Target, a DUF6877 family protein from Lacticaseibacillus: MSEDAKRVEEYADRLTKVANKIPIEMLEDIQKRMGDWALSGQSMGAPYIGNLVKNAERMADMAEAEK

Starting minibinder: MEEIVRFFRFLQEFFEEFEEEFSEAMRRARSLEEIKRYFERFKEEFLSYKEELVREASKEFGLSEEEVRALFKLFSPLLFAILERRIKEKEREQ

Computed backbone of the complex, before any changes:
């Protein structure tokens, strides 16, 4: 298993855990940014994608704290 | 490089066609429960075909099955979460 594929699977697992906890606007924004990044031919295991996932996790934490 | 971009174009079109089919099912459904059942059945069918799709895409685009599987896994949660939200929005309108 490549290092890049492992990182992509990590991002996927993390995103799955928070996808239903963040605003729809953020879901659509992440989808667009990931799609644009992919179509530019860049690695989906790059730090840029990791930062998108981290921001989603931060948003989900904020939503939980407001309950 | 160009193989992975060709794959991403295919993946984008695949999801767009899926979203269009789901939107049509939502318009034709007679009840919110029918939409929810269709969505759950669709997710089950997608998962059952995933390994075949991975294998065929790997052969067609020259990418490893591991890489293709990881990419499907990365994009699928976003699609399903967005569709679930559209179901909830329709529920609120009724």
């Amino acid at each position: 298993m490549s290092e890049d594929a492992k990182r992509v699977e990590e991002y996927a697992d993390r995103l799955t855990k928070v996808a239903n906890k963040i605003p729809i606007e953020m879901l659509e924004d992440i989808q667009k940014r990931m799609g644009d990044w992919a179509l530019s031919g860049q690695s989906m295991g790059a730090p840029y994608i990791g930062n998108l996932v981290k921001n989603a996790e931060r948003m989900a934490d904020m939503a939980e704290a407001e309950k | 490089m160009e193989e992975i971009v060709r794959f991403f174009r295919f993946l984008q079109e695949f999801f767009e066609e899926f979203e269009e089919e789901f939107s049509e099912a939502m318009r034709r459904a007679r009840s919110l429960e029918e939409i929810k059942r269709y969505f759950e059945r669709f997710k089950e069918e997608f998962l059952s075909y995933k390994e075949e799709l991975v294998r065929e895409a790997s052969k067609e685009f020259g990418l490893s099955e591991e890489e293709v599987r990881a990419l499907f896994k990365l994009f699928s949660p976003l699609l399903f979460a967005i569709l679930e939200r559209r179901i909830k929005e329709k529920e609120r309108e009724q």

Every structure and binding outcome here is a computed prediction, with no affinity measurement behind it.

## Round 1: L78M and I82Y

With L78M and I82Y in its third helix, the binder underperforms the starting design in silico. Binder L78 lies against target L15, I30, Q31 and M34, and methionine trades M34 for L27. Binder I82 touches target I24, L27, E28 and Q31, whereas tyrosine keeps only I24. The ring may fit this surface poorly, though the two replacements cannot be separated. The starting design remains the current lead.

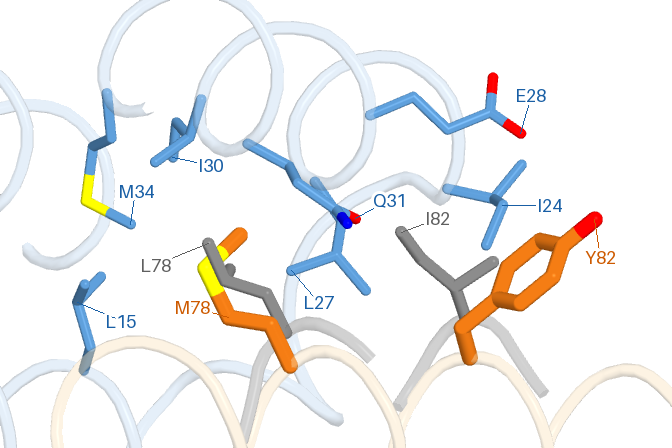
L78M and I82Y beside target L15, I24, L27, E28, I30, Q31 and M34, with old side chains gray, new ones orange and target residues blue. Dashes in these pictures mark polar contacts in a single prediction; the text goes by what most predictions agree on, which may be fewer bonds.

## Round 2: K73Q and A81G

K73Q and A81G leave predicted binding about the same, and neither is kept. Glutamine gives up the salt bridge from binder K73 to target D13, while glycine loses most of A81's contact with target A19 and L27. Both interactions appear dispensable.

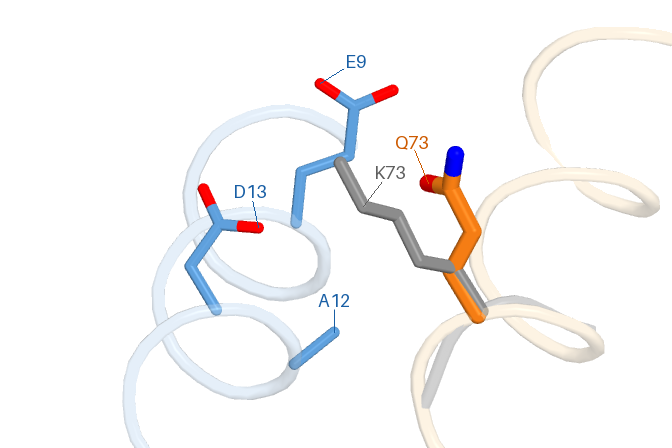
K73Q with target E9, A12 and D13.

## Round 3: P77L

The P77L variant is expected to be a stronger binder and becomes the current lead. Proline rests against target T16, while leucine reaches A12 and L15. A larger nonpolar side chain plausibly covers this hydrophobic patch better. Leucine also restores a backbone NH within the binder's third helix, which may steady it.

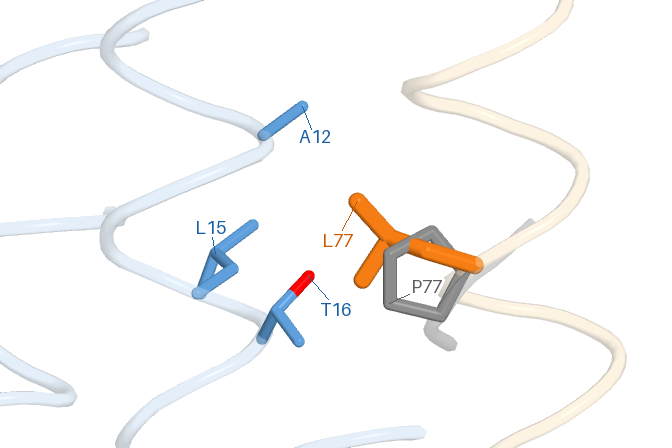
P77L with target A12, L15 and T16.

## Round 4: R85I and E89F

The predicted effect of R85I with E89F is negative, so the current lead stands. Binder R85 hydrogen-bonds to the target backbone at A19 and I22, where a helix gives way to a loop. Isoleucine retains arginine's contact with target I24 but cannot make those bonds. F89 also reaches I24, where E89 has no lasting contact, but this probably fails to repay the loss of the polar anchor.

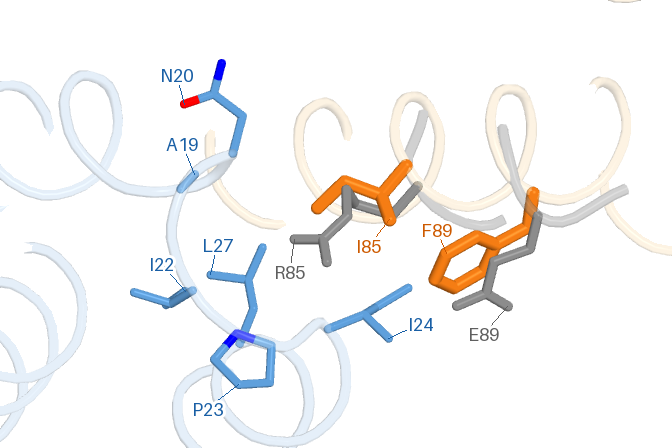
R85I and E89F near target A19, N20, I22, P23, I24 and L27.

## Round 5: E2S and F75R

Together, E2S and F75R are computed to be roughly neutral and are set aside. Binder position 2 has no stable target contact in either form. Binder F75 covers target M34, G35 and M44, while arginine lies against Q31 instead. New contacts from the binder's first helix to target G35 and L39 may offset the missing ring.

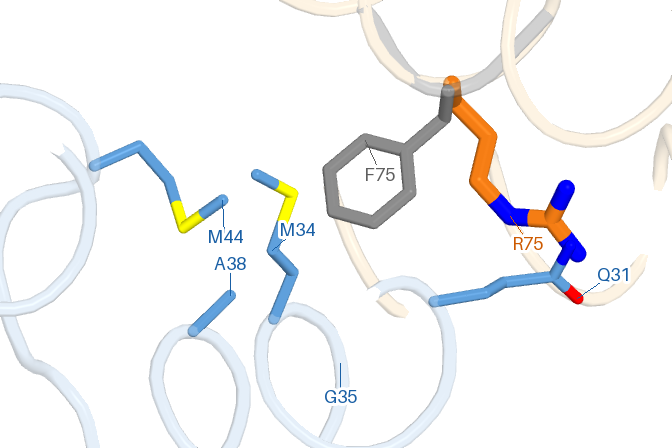
F75R with target Q31, M34, G35, A38 and M44.

## Round 6: E66D

E66D makes little difference in silico and is not adopted. The shorter acid still touches target M1 but loses glutamate's hydrogen bonds to the backbone of M1 and S2. Bonds to a chain end, which is often mobile, may be worth little.

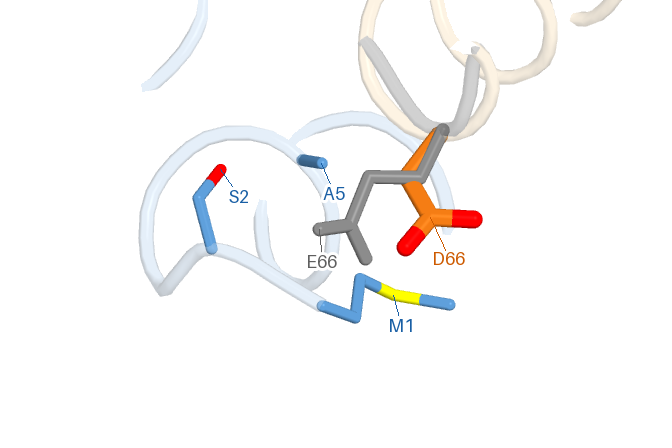
E66D with target M1, S2 and A5.

## Round 7: E2L and I82G

The design carrying E2L and I82G is expected to be a much weaker binder and is discarded. Binder position 2 again stays clear of the target. Glycine at 82 only grazes target L27, where isoleucine meets L27, E28 and Q31, and the salt bridge from binder R86 to E28 also disappears. I82G is the likelier cause, since glycine both leaves a gap and tends to loosen a helix.

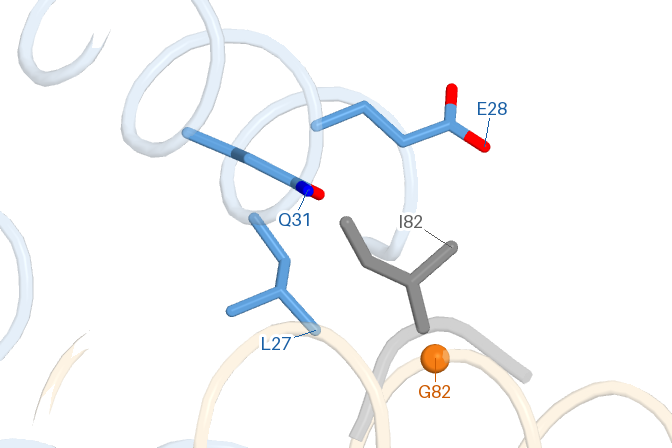
I82G with target L27, E28 and Q31.

## Round 8: R9F and I82Y

Pairing R9F with I82Y is computed to be highly unfavorable, and the current lead is unchanged. Binder F9 makes fuller contact with target L39 than arginine does. Y82, however, leaves target L27 and Q31 for I24, keeping only E28 of isoleucine's partners, and binder R86 again loses its salt bridge. Alongside rounds 1 and 7, this suggests that position 82 needs a medium-sized aliphatic group, although it is never changed alone.

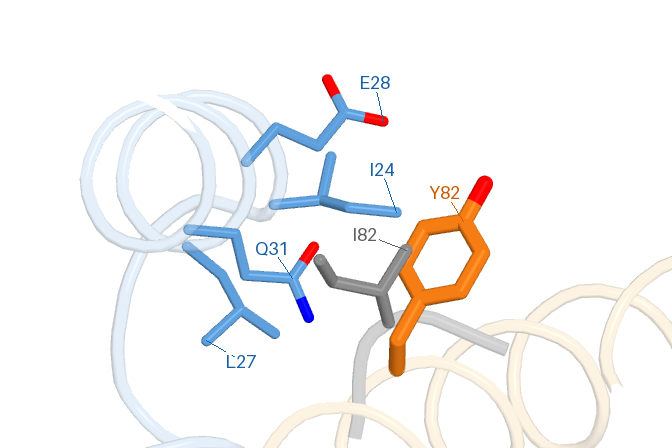
I82Y with target I24, L27, E28 and Q31.

## Round 9: E66M and L78E

E66M with L78E underperforms by a wide margin in silico, and both are dropped. Binder M66 exchanges contacts with the target's N-terminus for one with A5. E78 keeps leucine's contact with target Q31, adds I30 and hydrogen-bonds to the Q31 backbone. Yet it brings a charge into largely nonpolar surroundings, and the cost of stripping away its water probably exceeds the gain.

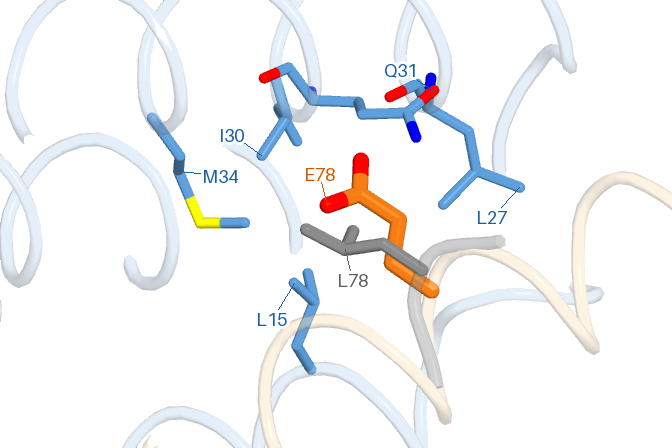
L78E among target L15, L27, I30, Q31 and M34.

## Round 10: L79Y and E89V

Predicted binding hardly moves with L79Y and E89V, so neither is retained. Tyrosine lies against target Q31, which binder L79 only brushes, but the extra contact brings no evident benefit. Valine at 89, like glutamate, makes no lasting contact with the target.

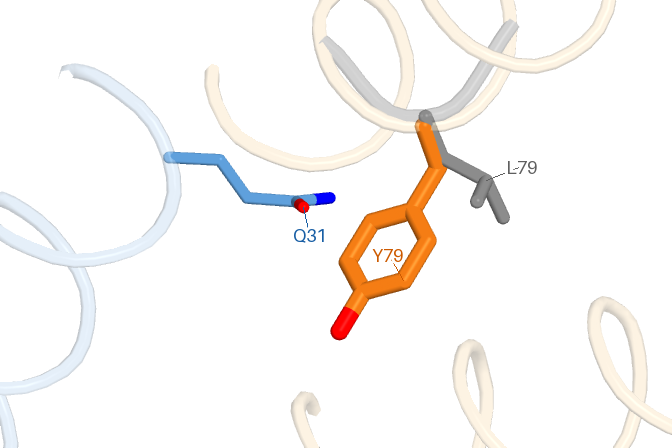
L79Y with target Q31.

## Round 11: L78Q and L79F

For L78Q with L79F, the predicted effect is strongly negative, and the current lead stays. F79, like leucine, only skims target Q31. Binder Q78 adds target L15 and M34 to leucine's contact with Q31, but places a polar amide among hydrophobic side chains. Since position 79 tolerates tyrosine, L78Q is the more probable cause, and round 9 fits the same dislike of polarity at 78.

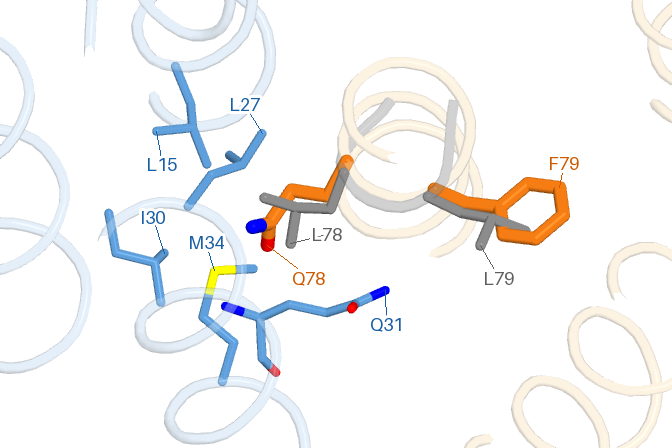
L78Q and L79F near target L15, L27, I30, Q31 and M34.

## Round 12: L79E and R86M

The combination of L79E and R86M performs about as well as the current lead in silico and is not carried forward. Binder E79 gains a hydrogen bond to target Q31, while M86 forfeits arginine's salt bridge to E28 and only glances off I24. The changes may cancel, or both may matter little. Either way, losing this bridge seems insufficient to explain rounds 7 and 8.

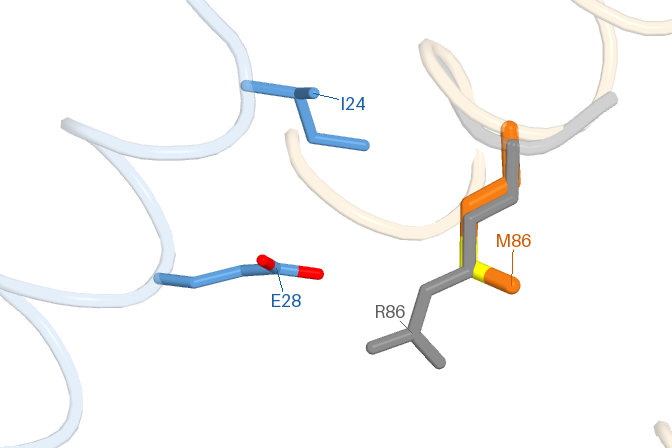
R86M with target I24 and E28.

## Round 13: M1S and E89I

With M1S and E89I, the design outperforms the current lead in silico and takes its place. Neither old residue holds a stable target contact. Binder S1 now forms a backbone-to-backbone hydrogen bond with target G41, and I89 meets target I24. Isoleucine may extend the hydrophobic interface where valine falls short, and unlike in round 4, R85 is still present. Either replacement could account for the gain.

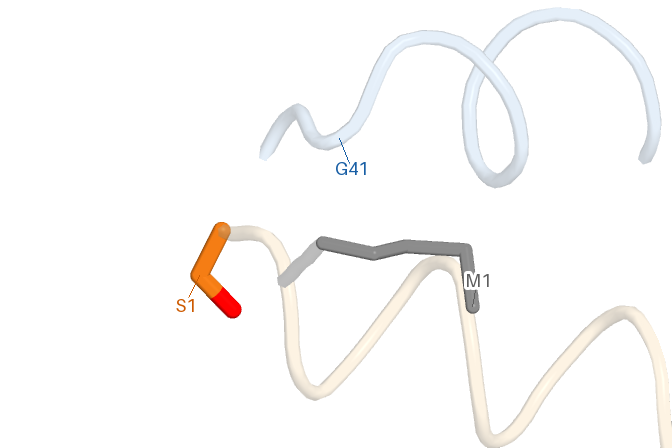
M1S near target G41, with the old binder laid onto the new pose.

## Round 14: L71T

The predicted effect of L71T is negligible, and leucine stays for this round. Threonine loses the contact with target M44 and only grazes V8, suggesting that binder position 71 does not need a large hydrophobic group.

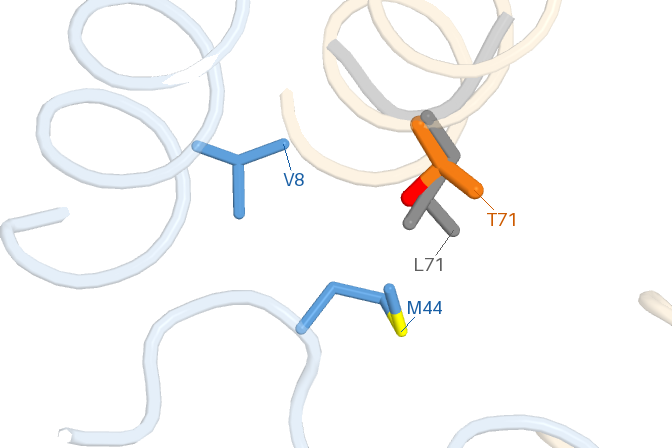
L71T with target V8 and M44.

## Round 15: E17G

E17G is computed to be essentially neutral and is not taken up. Neither residue engages the target from this site in the binder's first helix, which may be why glycine is tolerated here.

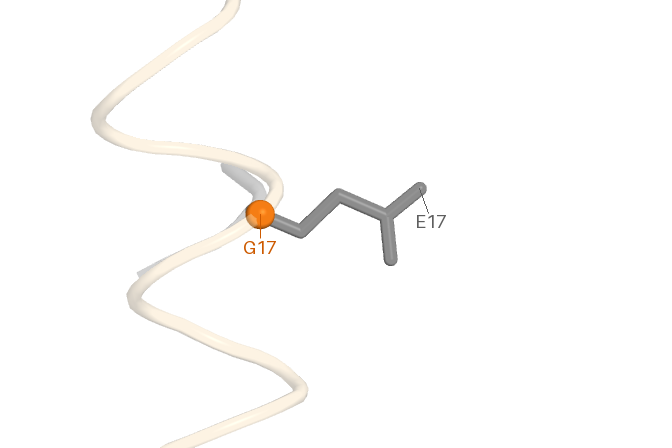
E17G, with no target residue close enough to be drawn.

## Round 16: A70L and L71N

A70L with L71N is computed to be favorable, giving a new current lead. Binder A70 touches target A5 and V8, while the longer leucine spans A5 and E9. N71 largely lets go of target M44, which binder F8 and L74 now contact, and S1 loses its bond to G41. Better coverage of the target helix by L70 is a plausible explanation, but neither replacement is tested alone.

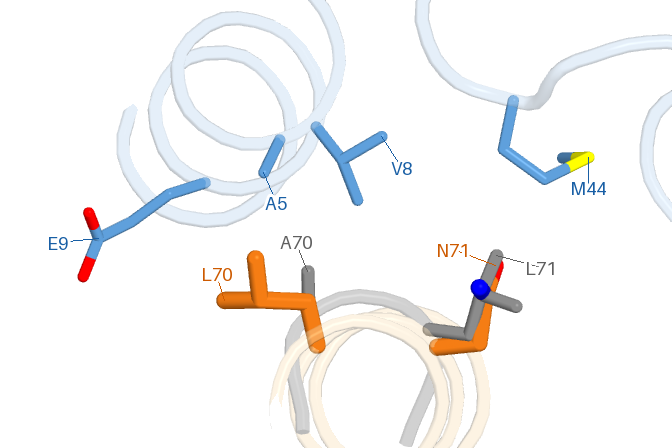
A70L and L71N with target A5, V8, E9 and M44.

## The resulting design

The best design overall carries M1S, A70L, L71N, P77L and E89I. It far outperforms the starting design in silico, and its interface is predicted with confidence.

Final sequence: SEEIVRFFRFLQEFFEEFEEEFSEAMRRARSLEEIKRYFERFKEEFLSYKEELVREASKEFGLSEEEVRLNFKLFSLLLFAILERRIKIKEREQ

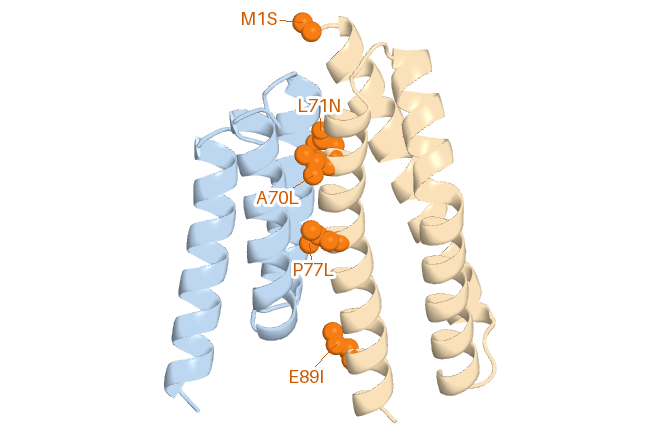
The final complex, with the target pale blue, the binder pale orange and side chains that differ from the start as orange spheres.

## What this target wants

The predictions favor a largely hydrophobic face along the binder's third helix. Leucine at 77, against target A12 and L15, is the one improvement isolated by a single replacement. Paired replacements support leucine at 78, beside target I30, Q31 and M34, and isoleucine at 82, beside L27, E28 and Q31. They also support arginine at 85, bonding to the target backbone at A19 and I22.

Binder F8, L74 and F75 cover the region around target M44, though the first two are never varied and F75 appears replaceable. L70 near target A5 and I89 on target I24 extend the nonpolar face, each arriving in a favorable pair. Binder positions 71 and 79 accept polar residues, and the salt bridges from K73 and R86 appear optional.

The modelled results argue against charged or polar side chains at 78, glycine or tyrosine at 82, and giving up the hydrogen bonds of R85. Added contact seems to help only when the side chain's shape and polarity suit the surface it meets.